# Antibody Fv designs against an ArsR family regulator

The target is an ArsR family DNA-binding transcriptional regulator from Acetoanaerobium noterae.

Target sequence: MDSNTPTSTVLKPDKYNHLSKVCKALSSPKRLLIIDLICDGPKPVEKIANRSGMTIANTSQHLQTLLEAKFVKFEKKGLYSIYRLSNPAVENILHNIQDL

Starting Fv, with the heavy chain (HC) and light chain (LC) each numbered sequentially: VH: DVQLQESGPSLVKPSQTLSLTCSVTGDSITELDISWIRKFPGNRLEYMGFVFDEENIYYNPSLKSRISITRDTSKNQYYLDLNSVTTEDTATYYCANYAGNYWGQGTLVTVSA VL: DIVLTQSPATLSVTPGNSVSLSCRASQSIRTRLHWYQQKSHESPRLLIKYASELLSGIPSRFSGSGSGTDFTLSINSVETEDFGMYFCQQRYTTNRTFGGGTKLEIK

The two are predicted to dock like this:
Amino acid sequence: MDSNTPTSTVLKPDKYNHLSKVCKALSSPKRLLIIDLICDGPKPVEKIANRSGMTIANTSQHLQTLLEAKFVKFEKKGLYSIYRLSNPAVENILHNIQDL
Amino acid sequence: DVQLQESGPSLVKPSQTLSLTCSVTGDSITELDISWIRKFPGNRLEYMGFVFDEENIYYNPSLKSRISITRDTSKNQYYLDLNSVTTEDTATYYCANYAGNYWGQGTLVTVSA
Amino acid sequence: DIVLTQSPATLSVTPGNSVSLSCRASQSIRTRLHWYQQKSHESPRLLIKYASELLSGIPSRFSGSGSGTDFTLSINSVETEDFGMYFCQQRYTTNRTFGGGTKLEIK
């Protein structure tokens, strides 16, 4: 977010559209809770819903938003549909925000 | 309730490959990502690496040329291979989940001629 | 390479007294520090995550504090089952370094 460069005009706004979408995915207490819940390991949607106090349908909608922003990914293990952090760095993102 | 159990040889000769298995049993076994940790004589702990999935595997840089961590999710088993061992690899080897709140009992591996 | 330095190496205490164990990081790790206890012939047990978050089932006499480079594990009114080794672990980088440990022993 480098708004003050000497050569600056509005040069590459399309990367900020993507970054804004990523930040919007985090602008929900429920989605932050979901990320925190799966920091301990992958979980099926039912367990995420149970622990977050949401319906399975509402939980799935939030997970879809996180998936589109690449904070989580979906994995099928046998009969289970499992959501996990997309990579270990997402844990650091959550806790960096908490440290502000 | 989750149980992790390390298995493999307790004695390995120098220059050979140390191969260990972590078996995961209990409820919620699909909810674990596995790490390997070892404790040397003298109580020093070393994080060896972890596996999330085949795209997200971490190896400690000090071991990177010698270590392989893999998984077989159909068996709920996770594997550690450490190549070209020396006596400096004598340690108690643990598997633990990535979060660190479930640990196996540990297995002592001695590297000796 | 983030180095964690634990002090003291050994801490002798009479049960009922309170103690503080120190962990110092070679660079800021914000709050990414876990504390483990390991008793003789047992596996490590996670006590505190992220500097101050006490795990469920861990007695409330344990607490953690600190951020940046200086971290403390406190045990209020040490009990006989608390003796053993204590390790800090940084989780700021994927290299997950451990401290050298503090042995808590009966005085």

All structures and binding outcomes here are computed predictions, with no affinity measurements behind them.

## 1. HC F52E + LC R30Y

HC F52, in CDR-H2, packs against target N87 and P88 and forms a backbone hydrogen bond with target R84. LC R30, in CDR-L1, rests against target D99. Predicted affinity falls sharply with the two replacements, and the starting design remains the parent.

No reliable binding pose emerges. Placing a carboxylate against a proline ring may be costly, as may removing a positive charge beside an aspartate, but this design cannot separate the two.

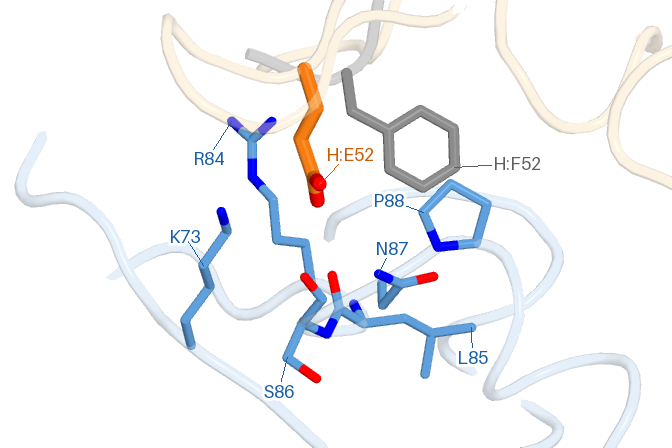
HC F52E is shown near target R84, N87 and P88, with the old side chain gray, the new one orange and target residues blue. Dashes in these pictures mark polar contacts in a single prediction; the text goes by what most predictions agree on, which may be fewer bonds.

## 2. HC I29S

HC I29, in CDR-H1, has no stable contact with the target. Serine is expected to enhance affinity, and this design becomes the parent.

HC S29 lies against target P44 and Y80 and hydrogen bonds to target K47. HC D27 takes over the K47 salt bridge from HC E31, while HC S28 and T30 gain hydrogen bonds to target Y80 and K77, respectively. The small polar side chain probably lets the whole loop settle differently.

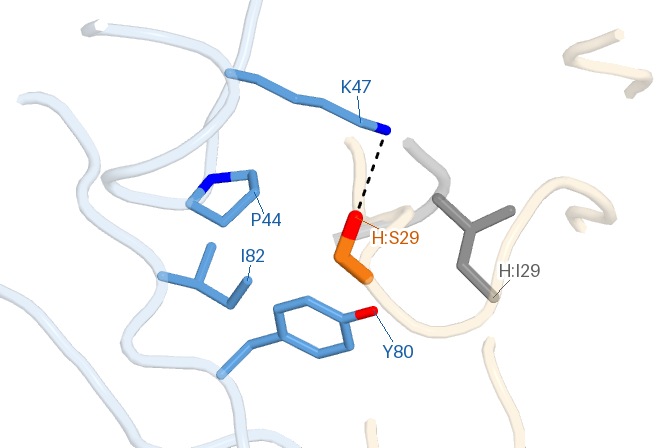
HC I29S is shown with target P44, K47, Y80 and I82, with the old binder laid onto the new pose.

## 3. HC F52A + HC N56M

Both CDR-H2 residues contact target N87 and P88. HC F52 also bonds through its backbone to target R84, and HC N56 hydrogen bonds to the backbone of target S86. The pair is predicted to be very harmful and is dropped.

The complex cannot be modelled with confidence. Alanine removes most of a hydrophobic side chain and methionine removes a hydrogen-bonding amide, so either or both could be responsible.

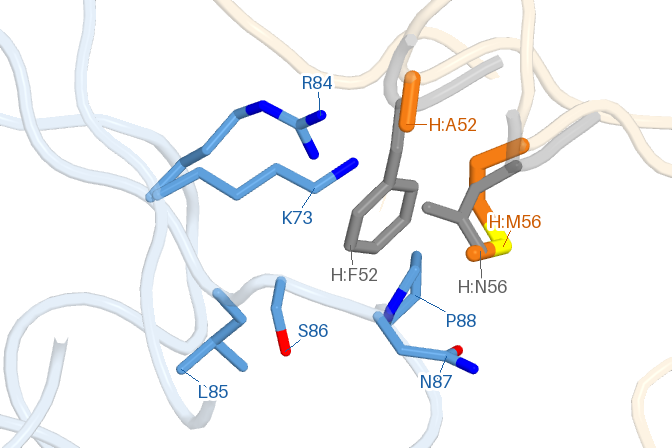
HC F52A and HC N56M are shown with target R84, S86, N87 and P88.

## 4. HC F52L + HC N97D

HC F52 covers target N87 and P88, while HC N97, in CDR-H3, hydrogen bonds to the backbone of target D40. This design ranks higher, and both replacements enter the parent.

HC L52 keeps the phenylalanine's contacts, including the backbone bond to target R84, suggesting that an aromatic ring is unnecessary. HC D97 only grazes target D40, which gains a hydrogen bond from HC N101. The improvement cannot be assigned to either replacement alone.

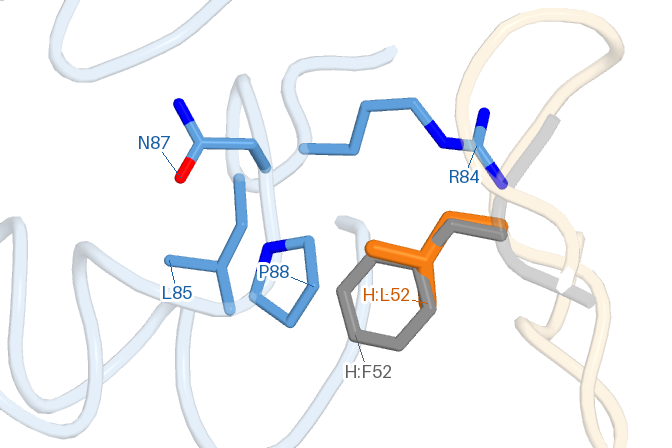
HC F52L is shown with target R84, L85, N87 and P88.

## 5. HC D97Y

HC D97 makes only marginal contact with target D40. With tyrosine here, predicted affinity falls steeply, so aspartate stays.

HC Y97 finds no lasting target contact. CDR-H1 gains some contacts but loses those of HC S29 with target P44 and K47, and of HC S28 with target Y80. The bulky ring may disturb neighboring loops in a space that accommodates asparagine or aspartate.

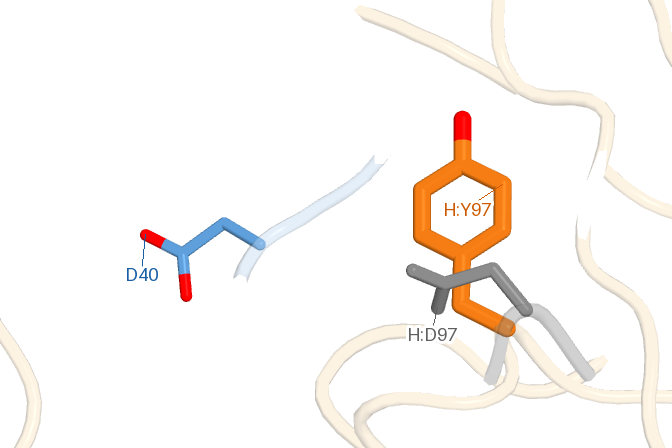
HC D97Y is shown with target D40.

## 6. HC N56H

HC N56 hydrogen bonds to the backbone of target S86 and sits against target N87 and P88. Histidine is expected to reduce affinity and is not kept.

HC H56 preserves the packing but not the hydrogen bond. HC L52 also loses contact with target N87, and LC R30 loses a salt bridge to target D99. The compact amide probably meets the target backbone in a way that a ring cannot.

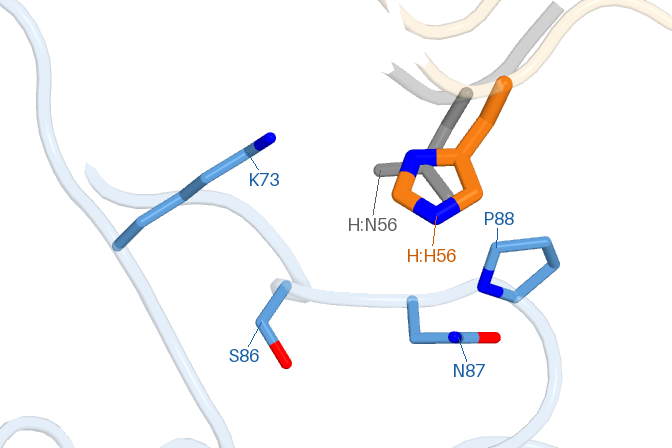
HC N56H is shown with target S86, N87 and P88.

## 7. HC N101D

HC N101, in CDR-H3, hydrogen bonds to target D40. The aspartate design ranks lower, leaving the parent unchanged.

The replacement preserves shape but exchanges a hydrogen-bond donor for a negative charge close to target D40. Repulsion between the two carboxylates is the likely cost.

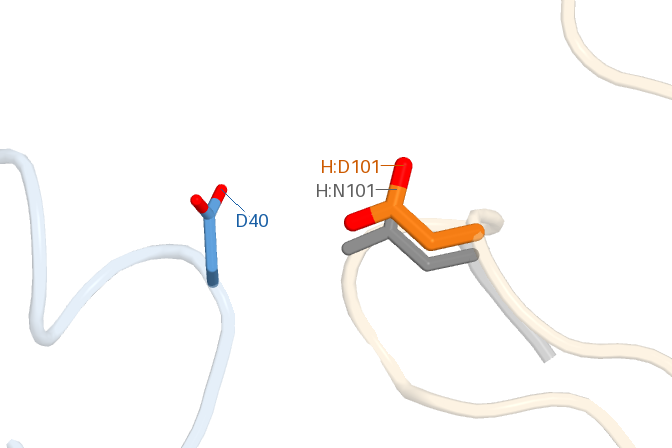
HC N101D is shown with target D40.

## 8. HC D33N

HC D33, in CDR-H1, packs against target P42 and forms a salt bridge with target R84. Asparagine is predicted to be harmless but offers no gain, and the parent keeps aspartate.

HC N33 retains the P42 contact and reaches R84 with a hydrogen bond. Elsewhere, HC Y98 gains a bond to target E91 and LC K49 loses its salt bridge to target D40. Shape and hydrogen bonding appear to matter more at HC position 33 than formal charge.

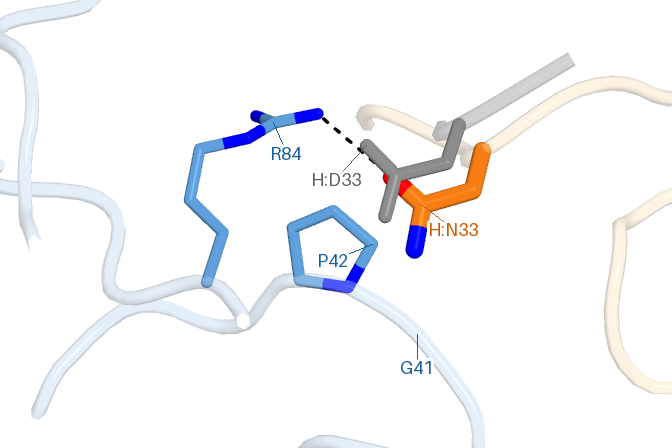
HC D33N is shown with target G41, P42 and R84.

## 9. HC S29K

HC S29 contacts target P44 and Y80 and hydrogen bonds to target K47. Predicted affinity falls with lysine, and serine is retained.

HC K29 keeps the packing and forms a salt bridge with target E46, but the K47 bond disappears, as does the bond from HC S28 to target Y80. Given the earlier isoleucine result, this site seems to prefer a small polar residue, and a new salt bridge does not compensate.

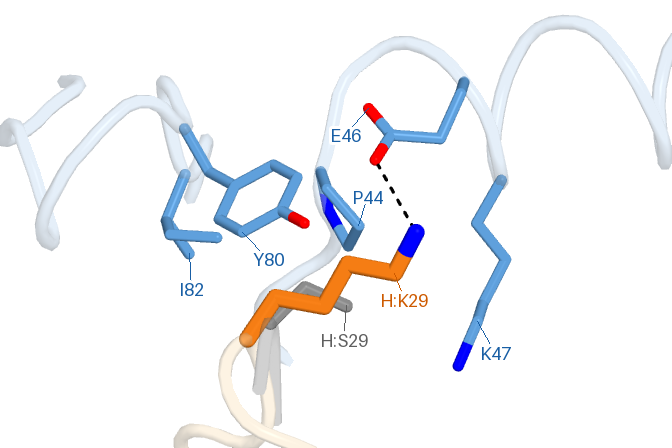
HC S29K is shown with target P44, E46, K47 and Y80.

## 10. LC Y92F

LC Y92, in CDR-L3, only brushes target N92. The phenylalanine design ranks level with the parent and is not adopted.

LC F92 is equally peripheral, so the missing hydroxyl probably contributes little to the interface.

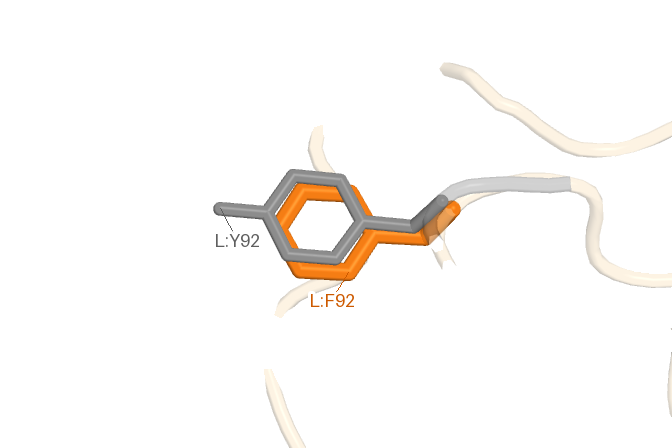
LC Y92F is shown with no target residue close enough to be drawn.

## 11. HC L32E

HC L32, in CDR-H1, has only slight contact with target P42 and R84. Glutamate leaves predicted affinity about the same, and the parent stands.

HC E32 stays at the margin of both residues and forms no salt bridge with the arginine. A complementary charge seems to add little unless it is positioned to pair.

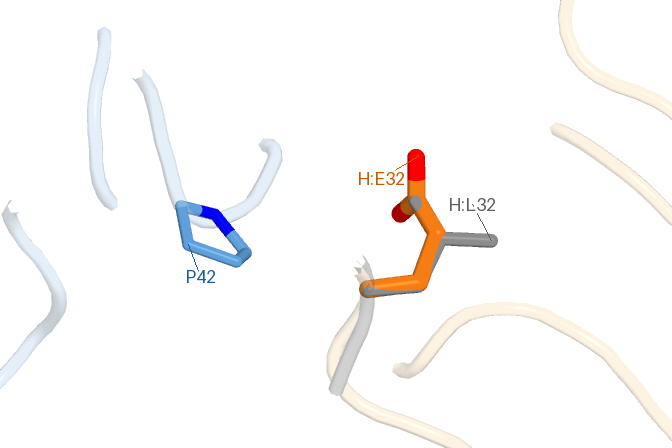
HC L32E is shown with target P42.

## 12. HC Y98L + HC A99P

In CDR-H3, HC Y98 lightly touches target L85, P88 and E91, and HC A99 packs against target D40. Together the replacements are predicted to be harmful, and neither is carried forward.

HC P99 maintains the D40 contact, but HC L98 makes no consistent contact. HC S28 loses its bond to target Y80, and HC N56 its packing on target P88. The smaller side chain at 98 or the constrained backbone at 99 could each shift the fit.

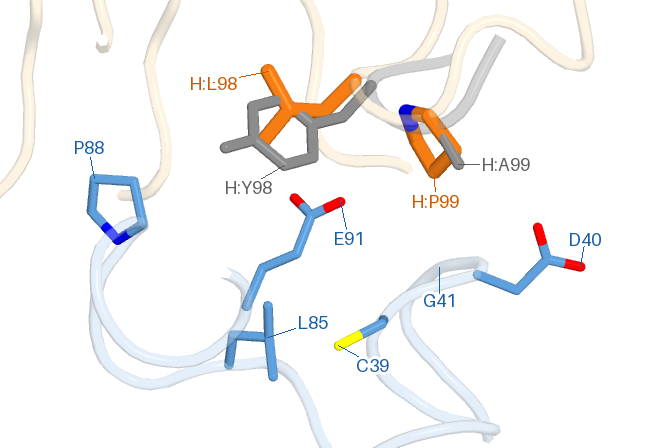
HC Y98L and HC A99P are shown with target D40, L85, P88 and E91.

## 13. HC D33T

HC D33 lies against target P42 and pairs with target R84. Threonine is expected to reduce affinity greatly, so the parent is unchanged.

HC T33 hardly reaches P42 and no longer engages R84. The backbone bond from HC L52 to target R84 is also lost, along with the salt bridge from framework HC R71 to target E75. Since asparagine is tolerated, the likely problem is a branched side chain whose polar group falls short of the arginine.

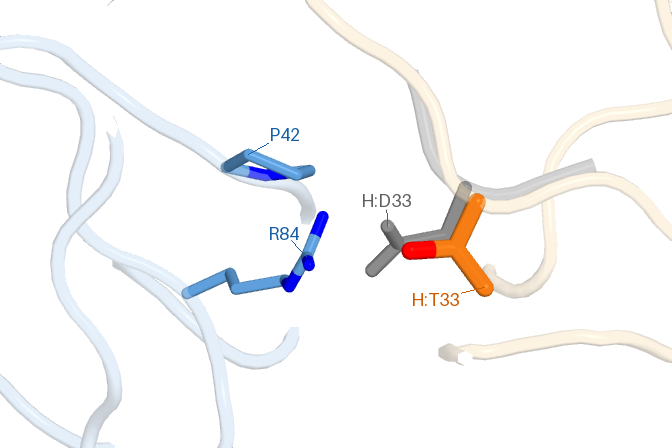
HC D33T is shown with target P42 and R84.

## 14. HC F50S

HC F50, in CDR-H2, packs against target P88. The serine design ranks far lower and is discarded.

HC S50 has no persistent target contact, and CDR-H1 rearranges, losing the salt bridge between HC D27 and target K47 among other contacts. Serine is probably too small and polar to cover the proline, and the phenyl ring may also support the surrounding loops.

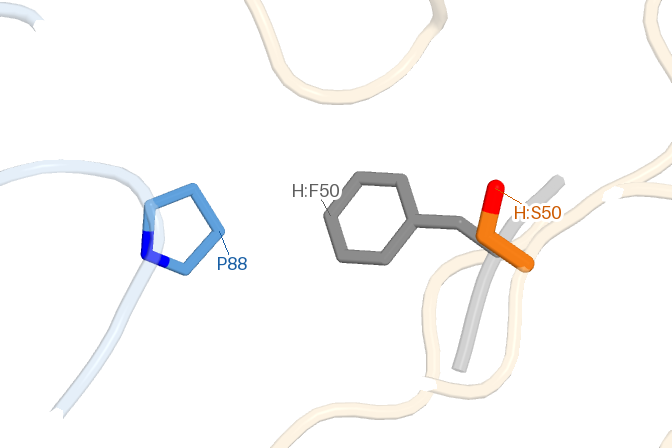
HC F50S is shown with target P88.

## 15. HC D53V

HC D53, in CDR-H2, forms a salt bridge with target K73. Valine is predicted to be harmful, and aspartate remains.

HC V53 packs against target R84 instead. HC E31 gains a salt bridge to target K77, while LC R30 loses one to target D99. The nonpolar contact apparently does not make up for the lost charge pair with K73.

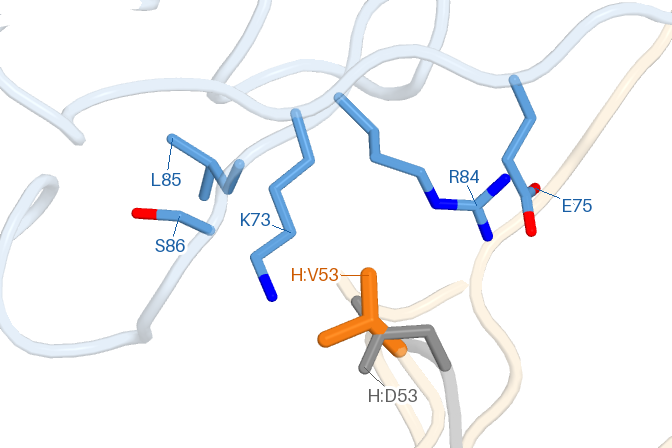
HC D53V is shown with target K73, E75 and R84.

## 16. LC R30Y + LC R32K

Both CDR-L1 arginines form salt bridges with target D99, and LC R32 also contacts target N92, H95 and N96. The pair is predicted to be harmless, with no gain, so the parent retains both arginines.

LC Y30 only skims D99, while LC K32 packs against N92 and hydrogen bonds to N96. Both salt bridges thus appear dispensable. This also points to HC F52E as the likelier cause of the loss in design 1, although the backgrounds differ.

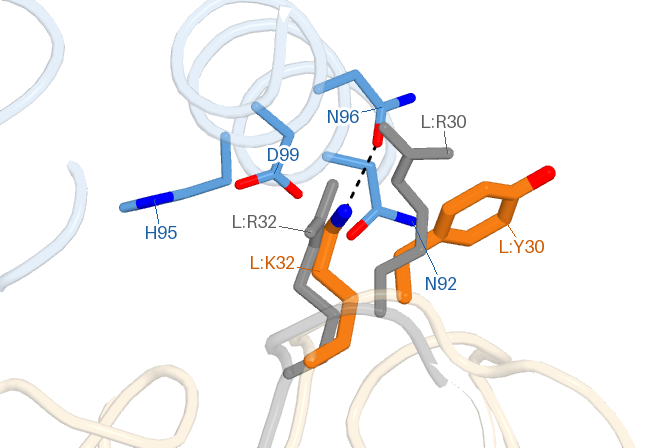
LC R30Y and LC R32K are shown with target N92, H95, N96 and D99.

## 17. HC E31L

In the parent, HC E31 of CDR-H1 forms a salt bridge with target R84 but lies close to the like charge of target E75. Predicted affinity rises with leucine, and the replacement is kept.

HC L31 packs against target E75 and I82. Removing one repulsion and adding nonpolar contact probably outweighs the lost salt bridge, even though HC D53 now sits near E75.

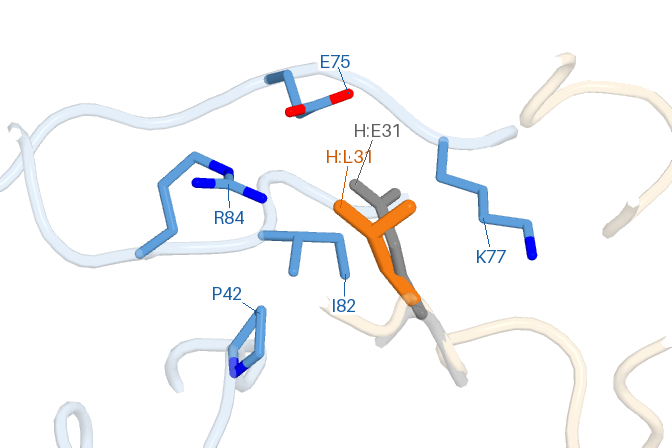
HC E31L is shown with target E75, I82 and R84.

## The best design and what the target favors

Design 17 is the best overall and carries HC I29S + HC E31L + HC F52L + HC N97D. It ranks far above the starting Fv, and its interface is predicted with confidence.

Final sequence: VH: DVQLQESGPSLVKPSQTLSLTCSVTGDSSTLLDISWIRKFPGNRLEYMGFVLDEENIYYNPSLKSRISITRDTSKNQYYLDLNSVTTEDTATYYCADYAGNYWGQGTLVTVSA VL: DIVLTQSPATLSVTPGNSVSLSCRASQSIRTRLHWYQQKSHESPRLLIKYASELLSGIPSRFSGSGSGTDFTLSINSVETEDFGMYFCQQRYTTNRTFGGGTKLEIK

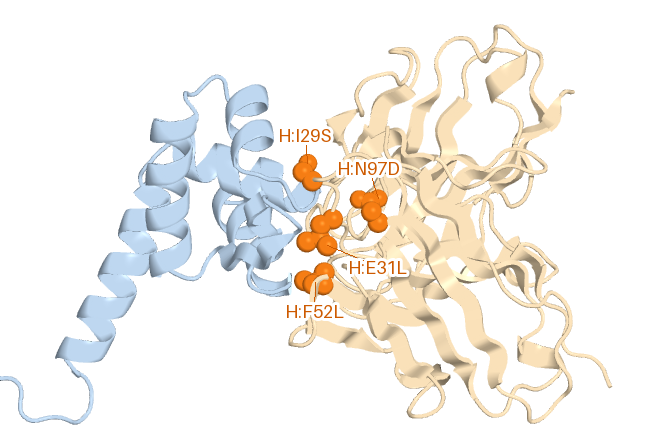
The final complex is shown with the target pale blue, the binder pale orange and side chains that differ from the start as orange spheres.

The predictions favor an interface carried mainly by the heavy chain. Target P88 suits substantial hydrophobic side chains, phenylalanine at HC 50 and leucine or phenylalanine at HC 52, with asparagine at HC 56 bonding to the backbone of target S86. The surface around target P44, K47 and Y80 favors a small polar residue at HC 29, and target I82 a nonpolar one at HC 31.

Polar partners need the right geometry. Target R84 is served by aspartate or asparagine at HC 33, target K73 by aspartate at HC 53, and target D40 by a neutral donor at HC 101. The light chain contacts the target helix from E91 to D99, but its salt bridges to D99 appear replaceable.

The predictions disfavor serine at HC 50, threonine at HC 33, valine at HC 53, lysine at HC 29, histidine at HC 56 and a bulky ring at HC 97. They also argue against acidic residues at HC 101 and HC 31, beside target D40 and E75, respectively.